Substitutions in a minibinder against a Planosporangium carrier domain

The target was a carrier domain-containing protein from Planosporangium.

Target sequence: MSVRIAQEDLAVFLDAGAGLKIPVADLTPDAQFASLGVDSLAVLGLTAEIERRYHVKLTAEVTGSTSIAAFLRSVNEQLLAAA

Starting minibinder sequence: SSRVEAFMRRAREVFREAGIPAPEDPRAVFPLLYNFKMYVREAARRGEEVPEDLIELAFDALEELEEDPDATEAQRAEIRMAIRELREEVEALQ

Computed backbone of the complex, before any changes:
């Protein structure tokens, strides 16, 4: 069964994993994590929630310049490989 | 109790006294650390103090998370970055 997350899922995971409430409309493909307030603590919480939800271990190197599109692409590739 | 649990208990105390909502979810260490970092940043901007014992507990919690034998290399690197980022915010309290 194929698993894929979108911007709507990302907003839920940021809230659940980091307590960071970003409107889905702000999670545009080119938006960068630093501009959205997603720092290392937010990344840790976000990835932990994704790992828990889908029973995977993620390897993601996220920087402040990482875009929403790049993050989602990397995560979705890993979710597909784990399927 | 662990260093993570000690941080979470103390942070909730401080946030309650400050009127700041805090998650009750036992999985909530990272949201609580994030909220604490923002609390430190805001205190620095306003020239307000942050309880020194809570600062120490936050770093103790991050160190325990970094020492977790189940943590991946990527997770350890992110925790080390989180420690550096929090230290920068704490230094701004001066």
């Amino acid at each position: 069964m194929s698993v894929r997350i979108a911007q709507e899922d990302l907003a839920v995971f940021l809230d659940a994993g980091a307590g960071l409430k970003i409107p889905v409309a702000d999670l545009t493909p080119d938006a960068q994590f630093a501009s959205l307030g997603v720092d290392s603590l937010a990344v840790l919480g976000l990835t932990a929630e994704i790992e828990r939800r889908y029973h995977v271990k993620l390897t993601a190197e996220v920087t402040g310049s990482t875009s929403i599109a790049a993050f989602l692409r990397s995560v979705n590739e890993q979710l597909l490989a784990a399927a | 109790s662990s260093r993570v649990e000690a941080f979470m208990r103390r942070a909730r105390e401080v946030f309650r006294e400050a009127g700041i909502p805090a998650p009750e979810d036992p999985r909530a260490v990272f949201p609580l650390l994030y909220n604490f970092k923002m609390y430190v940043r805001e205190a620095a901007r306003r020239g307000e103090e942050v309880p020194e014992d809570l600062i120490e507990l936050a770093f103790d919690a991050l160190e325990e998370l970094e020492e977790d034998p189940d943590a991946t290399e990527a997770q350890r690197a992110e925790i080390r970055m989180a420690i550096r980022e929090l230290r920068e915010e704490v230094e701004a309290l001066q």

All structures and binding outcomes described here were computed from models of the complex, and none was measured.

The first mutant changed binder Tyr34 to Trp, Lys37 to Tyr and Ala82 to Thr, and came out far behind the starting design in the prediction. Originally, Tyr34 lay against target Leu20, Asp39, Leu41 and Ala42, Lys37 formed a salt bridge with Asp39, and both Lys37 and Ala82 touched Leu41. The mutant could not be placed reliably on the target. Lost charge pairing or crowding around Leu41 may have been responsible, and the starting design remained the parent.

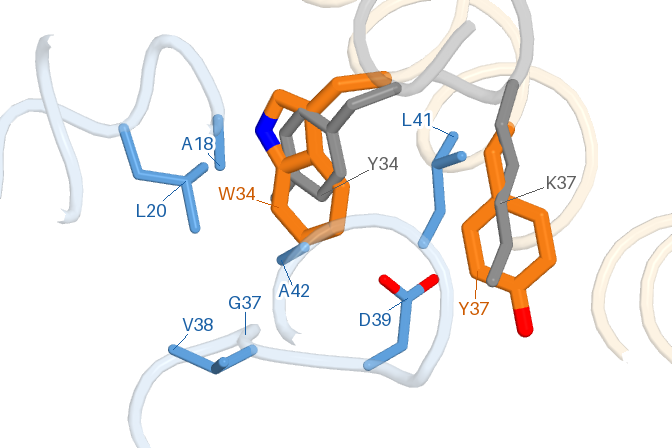
Tyr34 to Trp and Lys37 to Tyr near target Leu20, Asp39 and Leu41, with old side chains gray, new ones orange and target residues blue. These views use one predicted model apiece and draw its polar contacts as dashes; the text goes by what most predictions agree on, which may be fewer bonds.

Changing Phe30 to Tyr and Glu78 to Gln gave a large predicted gain. Tyr30, in the binder's second helix, covered target Leu44 and Gly45 as Phe had. Gln78, in the fourth helix, kept the hydrogen bond to target Ser40 and the contact with Leu44, while adding packing against Ser40 and Val43 and a hydrogen bond to the Val62 backbone. An amide, which can donate hydrogen bonds, plausibly suited this partly nonpolar site better than a carboxylate, although neither substitution was tested alone. This mutant became the parent.

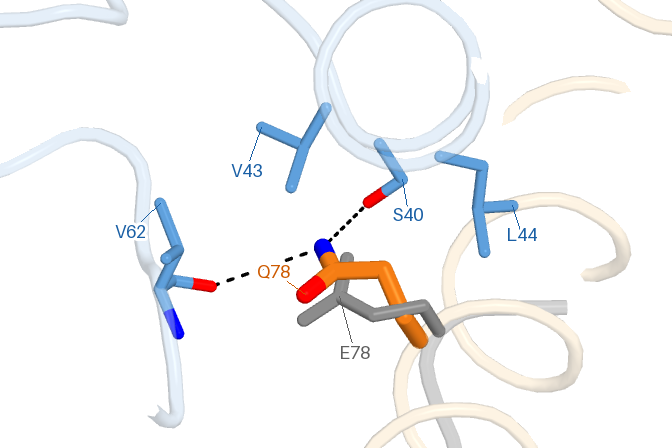
Glu78 to Gln beside target Ser40, Val43, Leu44 and Val62.

Predicted binding was much weaker when Tyr30 was changed to His, Ala82 to Tyr and Glu85 to His. In the parent these positions covered target Leu44 and Gly45, touched Leu41, and hydrogen bonded to the Ser40 side chain and backbone, respectively. No dependable arrangement of the complex emerged, so any of these interactions could have been the one that suffered.

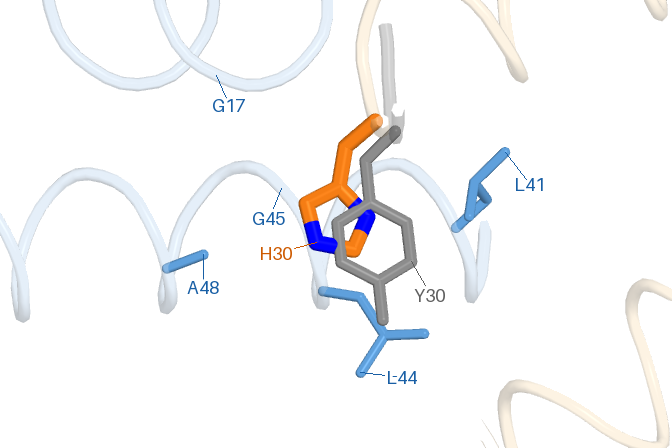
Tyr30 to His near target Leu44, Gly45 and Ala48.

Tyr34 to Asp, together with Asp70 to Gly, was predicted to be deleterious. Asp34 gave up the ring's packing and its hydrogen bond to the target Gly37 backbone, and put a negative charge beside target Asp39. Gly70 preserved a backbone hydrogen bond to target Lys57, which needs no side chain. Repulsion and lost packing at position 34 were therefore the likelier explanation.

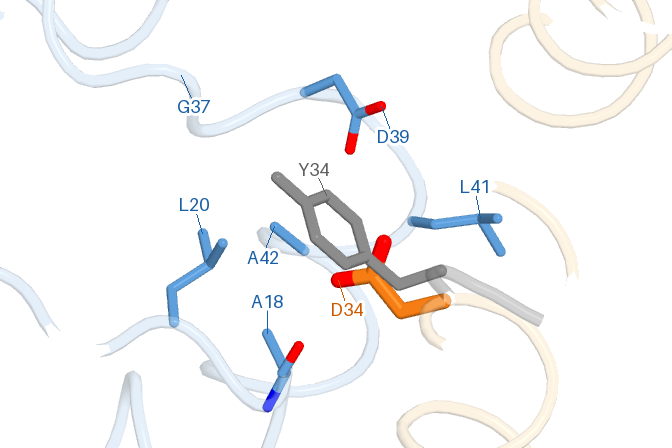
Tyr34 to Asp near target Leu20, Gly37, Asp39 and Leu41.

Tyr34 to Leu, on its own, was predicted to be neutral. Leucine lost the hydrogen bond to target Gly37 and the contacts with Asp39 and Ala42, but settled against Ala18, Leu20 and Leu41. Nonpolar packing apparently sufficed here without a ring or hydroxyl. As with every neutral mutant, the parent was retained.

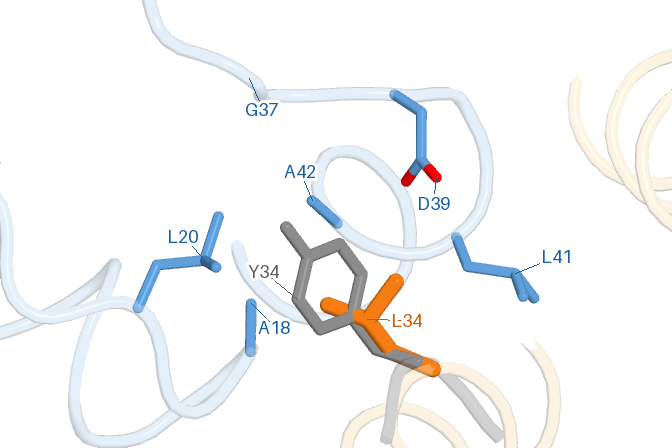
Tyr34 to Leu beside target Ala18, Leu20 and Leu41.

Changing Arg27 to Met made no appreciable difference to the prediction. This binder loop residue had sat near the like charge of target Arg52, whereas methionine made no persistent contact. The potential repulsion seemed to cost little.

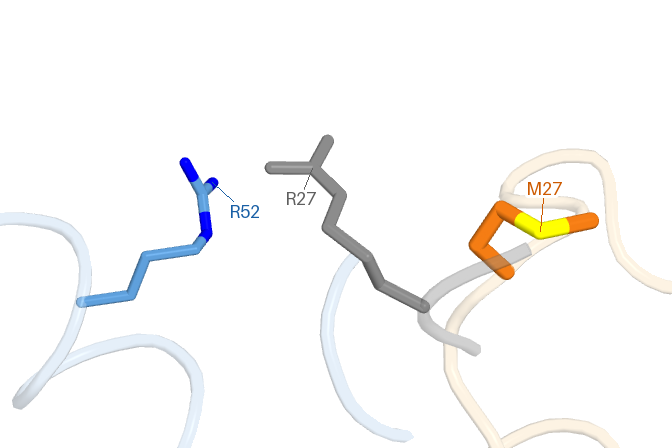
Arg27 to Met near target Arg52.

A mutant combining Tyr34 to Arg with Lys37 to Arg came out level with the parent in the prediction. Arg34 kept the Gly37 hydrogen bond and the packing on target Leu20, Leu41 and Ala42, and gained a salt bridge with Asp39. Arg37 paired with the same aspartate, as lysine had. Arginine's long aliphatic stem could evidently stand in for the ring, but the additional salt bridge brought no net benefit in this combination.

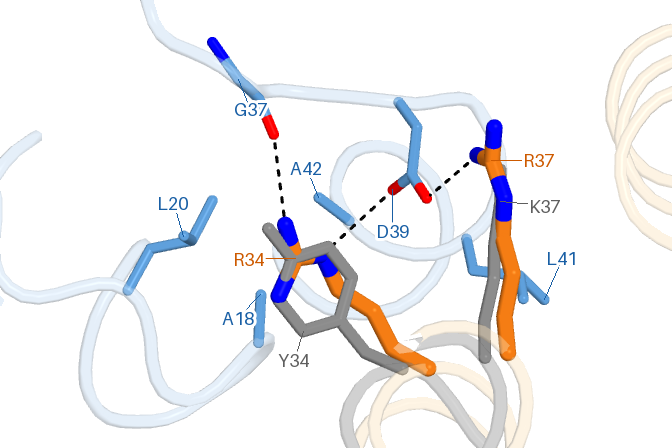
Tyr34 to Arg and Lys37 to Arg around target Asp39 and Leu41.

Pro31 to Ala, Asn35 to Val and Thr72 to Trp together left predicted binding essentially unchanged. Proline had rested on target Gly17 and Ala18; alanine kept the Ala18 contact and formed a backbone hydrogen bond with Gly17, for which proline lacks the amide hydrogen. Val35 lost a marginal contact with Ala18, while Trp72 extended the binder loop's contact from target Lys57 to Thr59. These changes were either minor or offset one another.

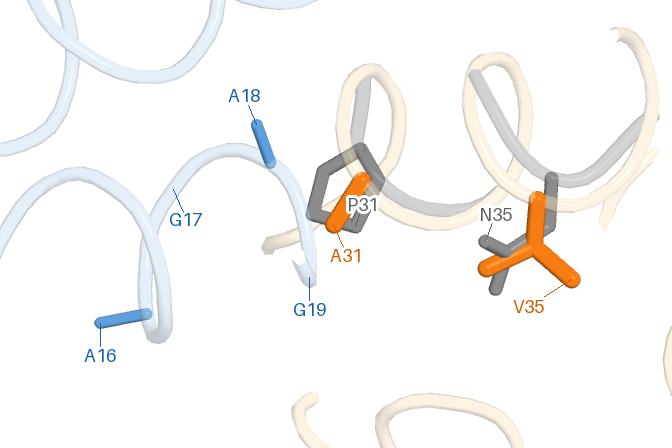
Pro31 to Ala and Asn35 to Val near target Gly17 and Ala18.

There was neither a predicted gain nor a loss from Leu33 to Ala, Asp70 to Lys and Ile79 to Thr. Ala33 still reached target Leu41 and Lys70 kept the backbone bond to Lys57, but Thr79 only grazed Leu44. Binder Tyr34 lost contact with Leu41, while binder Tyr30 and Ala82 picked up target Ala48 and Ser40, respectively. Small adjustments of this kind may have compensated for the shorter side chains.

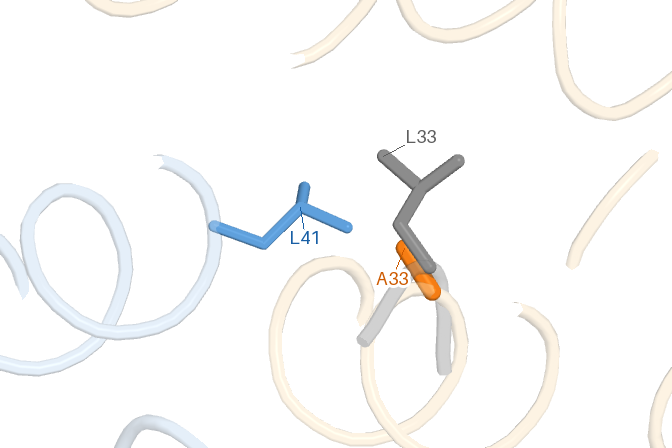
Leu33 to Ala beside target Leu41.

The modelled interface improved with the single substitution of Pro31 to Arg. Arginine retained the packing on target Gly17 and Ala18, extended it to Gly19, and made a backbone hydrogen bond with Gly17. Since alanine had made that bond in a neutral mutant, the longer side chain's coverage of this glycine-rich stretch probably contributed. No salt bridge was involved. Arg31 was carried into the new parent.

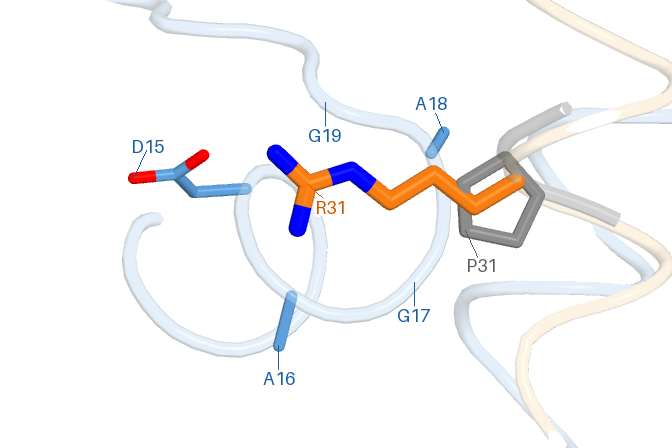
Pro31 to Arg along target Gly17, Ala18 and Gly19.

Met38 to Arg, Gln78 to Phe and Ile79 to Tyr produced a large predicted loss. Arg38 lost methionine's slight contact with target Asp39, and Tyr79 remained on Leu44. Phe78 lay against Ser40, Val43, Leu44 and Val62 but could form neither of glutamine's hydrogen bonds. Neighbouring interactions also disappeared: binder Ala74 with target Thr59, Gln75 with Glu51, and Glu85 with the Ser40 backbone. Two adjacent aromatic rings may have displaced the fourth helix, although their effects were not separated.

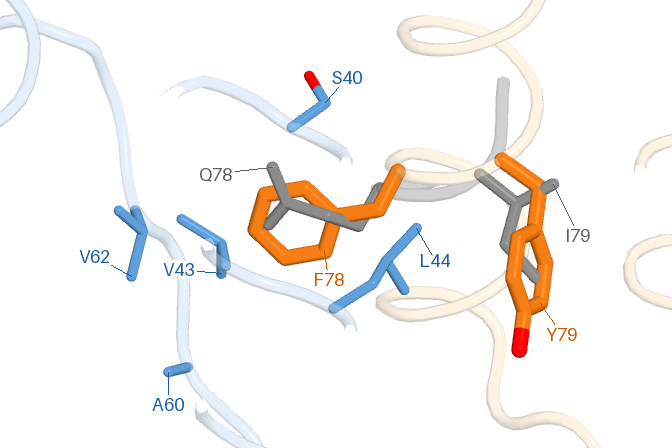
Gln78 to Phe and Ile79 to Tyr near target Ser40, Val43, Leu44 and Val62.

The mutant with Ala28 to Ser, Tyr34 to Arg and Gln75 to Arg came out ahead in the prediction. Position 28 made no lasting contact as either residue. Arg34 again paired with target Asp39 while retaining the Gly37 hydrogen bond and most of tyrosine's packing. Arg75 replaced a hydrogen bond to target Glu51 with a salt bridge and also lay against Leu44. Both arginines thus matched an acidic residue bordering a nonpolar surface. The earlier neutral result with Arg34 hinted that Arg75 mattered, but no mutant isolated it. All three substitutions passed into the parent.

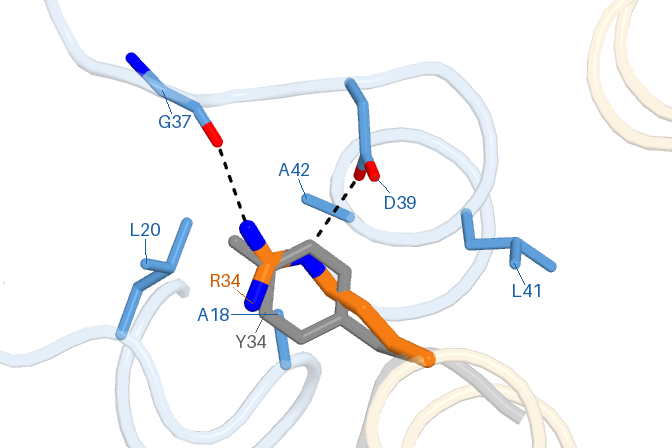
Tyr34 to Arg among target Leu20, Gly37, Asp39, Leu41 and Ala42.

Ala74 to Ser had no clear effect on predicted binding. Serine stayed against target Thr59 and added a hydrogen bond to the Ala60 backbone. A bond to this loop may have done little more than replace one to water.

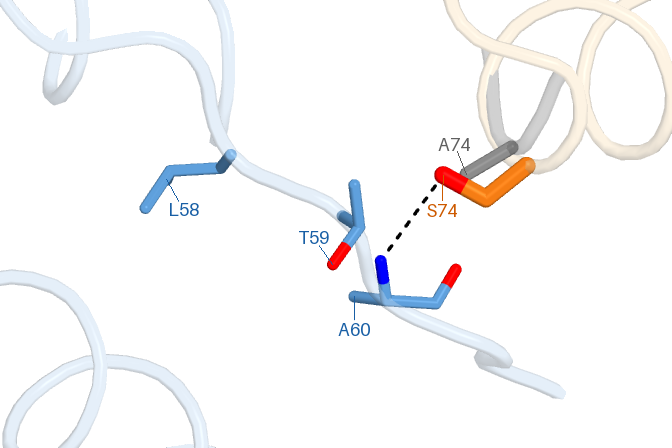
Ala74 to Ser beside target Thr59 and Ala60.

Combining Ala74 to Ser with Ala77 to Arg and Met81 to Glu was also predicted to be neutral. Ser74 bonded to the target Ala60 backbone but left Thr59, and Arg77 formed a salt bridge with Glu61 where alanine had made no regular contact. Glu81 only brushed Ser40, whereas methionine had also brushed Val62. The added polar interactions yielded no net advantage.

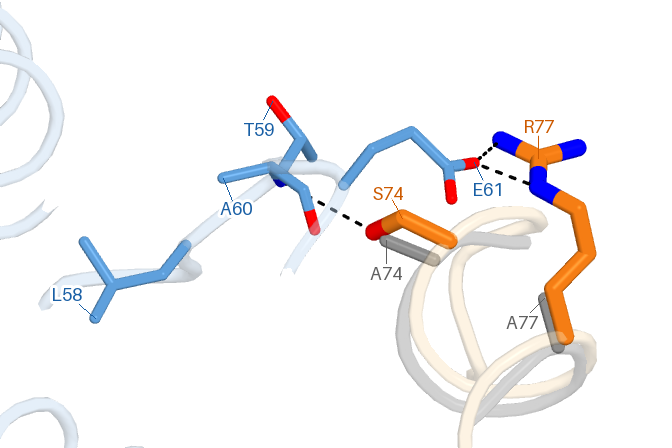
Ala74 to Ser and Ala77 to Arg near target Thr59, Ala60 and Glu61.

With Glu13 changed to Arg, predicted binding stayed about the same. Neither side chain engaged the target from this position in the first helix, consistent with a charge reversal outside the interface.

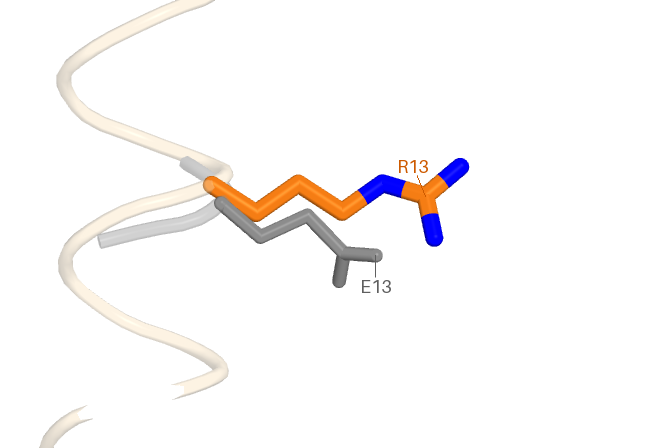
Glu13 to Arg, with no target residue close enough to be drawn.

Ala77 to Arg alone finished even with the parent in the prediction. Unlike alanine, arginine reached target Glu61, packing against it and forming a salt bridge. Exposure to solvent and the cost of ordering a flexible side chain could have cancelled the attraction.

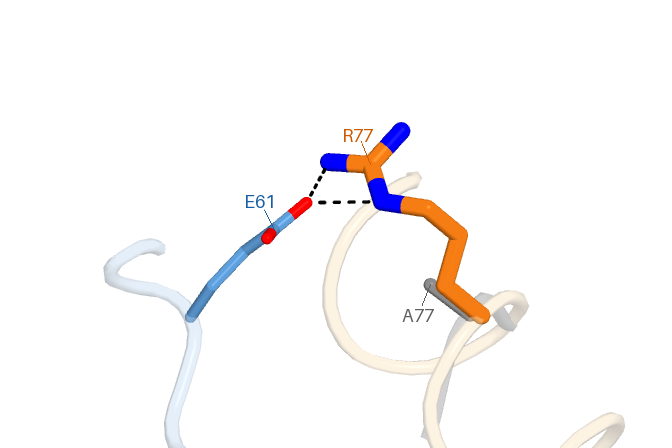
Ala77 to Arg beside target Glu61.

Asp60 to Glu in the binder, paired with Ala74 to Ser, gave no predicted change. Position 60, in the third helix, remained out of contact. Ser74 again bonded to the backbone of target Ala60 and left Thr59, while binder Thr72 lost contact with target Lys57. The serine's bond again appeared to add little.

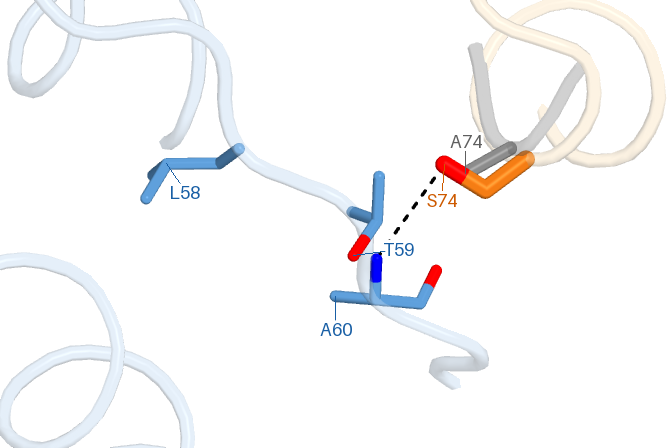
Ala74 to Ser near target Leu58, Thr59 and Ala60.

The best design overall carried Ala28 to Ser, Phe30 to Tyr, Pro31 to Arg, Tyr34 to Arg, Gln75 to Arg and Glu78 to Gln. Its complex was modelled with confidence, and its predicted binding was much stronger than that of the starting design.

Final sequence: SSRVEAFMRRAREVFREAGIPAPEDPRSVYRLLRNFKMYVREAARRGEEVPEDLIELAFDALEELEEDPDATEARRAQIRMAIRELREEVEALQ

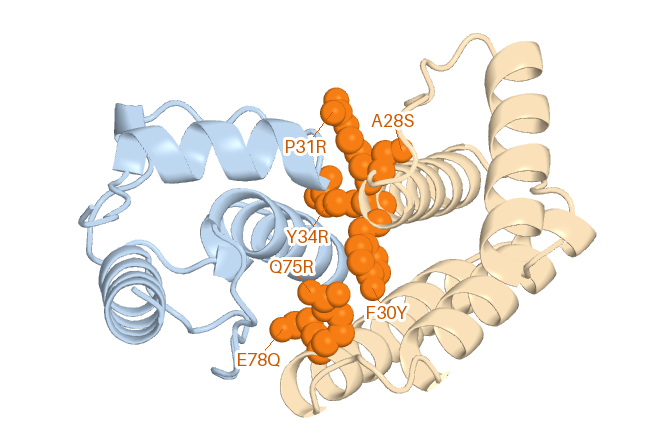
The final complex, with the target pale blue, the binder pale orange and side chains that differ from the start as orange spheres.

The predictions favored a binder whose second and fourth helices covered target Leu41 and Leu44 and met the polar groups around them. The binder supplied nonpolar cover through an aromatic residue at position 30 and through Leu33, Ile79 and Ala82, although smaller residues were tolerated at 33 and 79. The preferred combination had an amide at 78 and Glu85 bonding to target Ser40, a long arginine at 31 over target Ala18 and Gly19, and basic residues at 34 and 37 for target Asp39 and at 75 for target Glu51. Position 34 also accepted tyrosine or leucine, suggesting that packing mattered there more than positive charge.

The predictions disfavored combinations that put an acid at binder position 34, aromatic rings at 78 and 79, or larger residues at 82 while replacing Lys37 or Glu85. Extra polar contacts with target Ala60 and Glu61 offered no predicted advantage.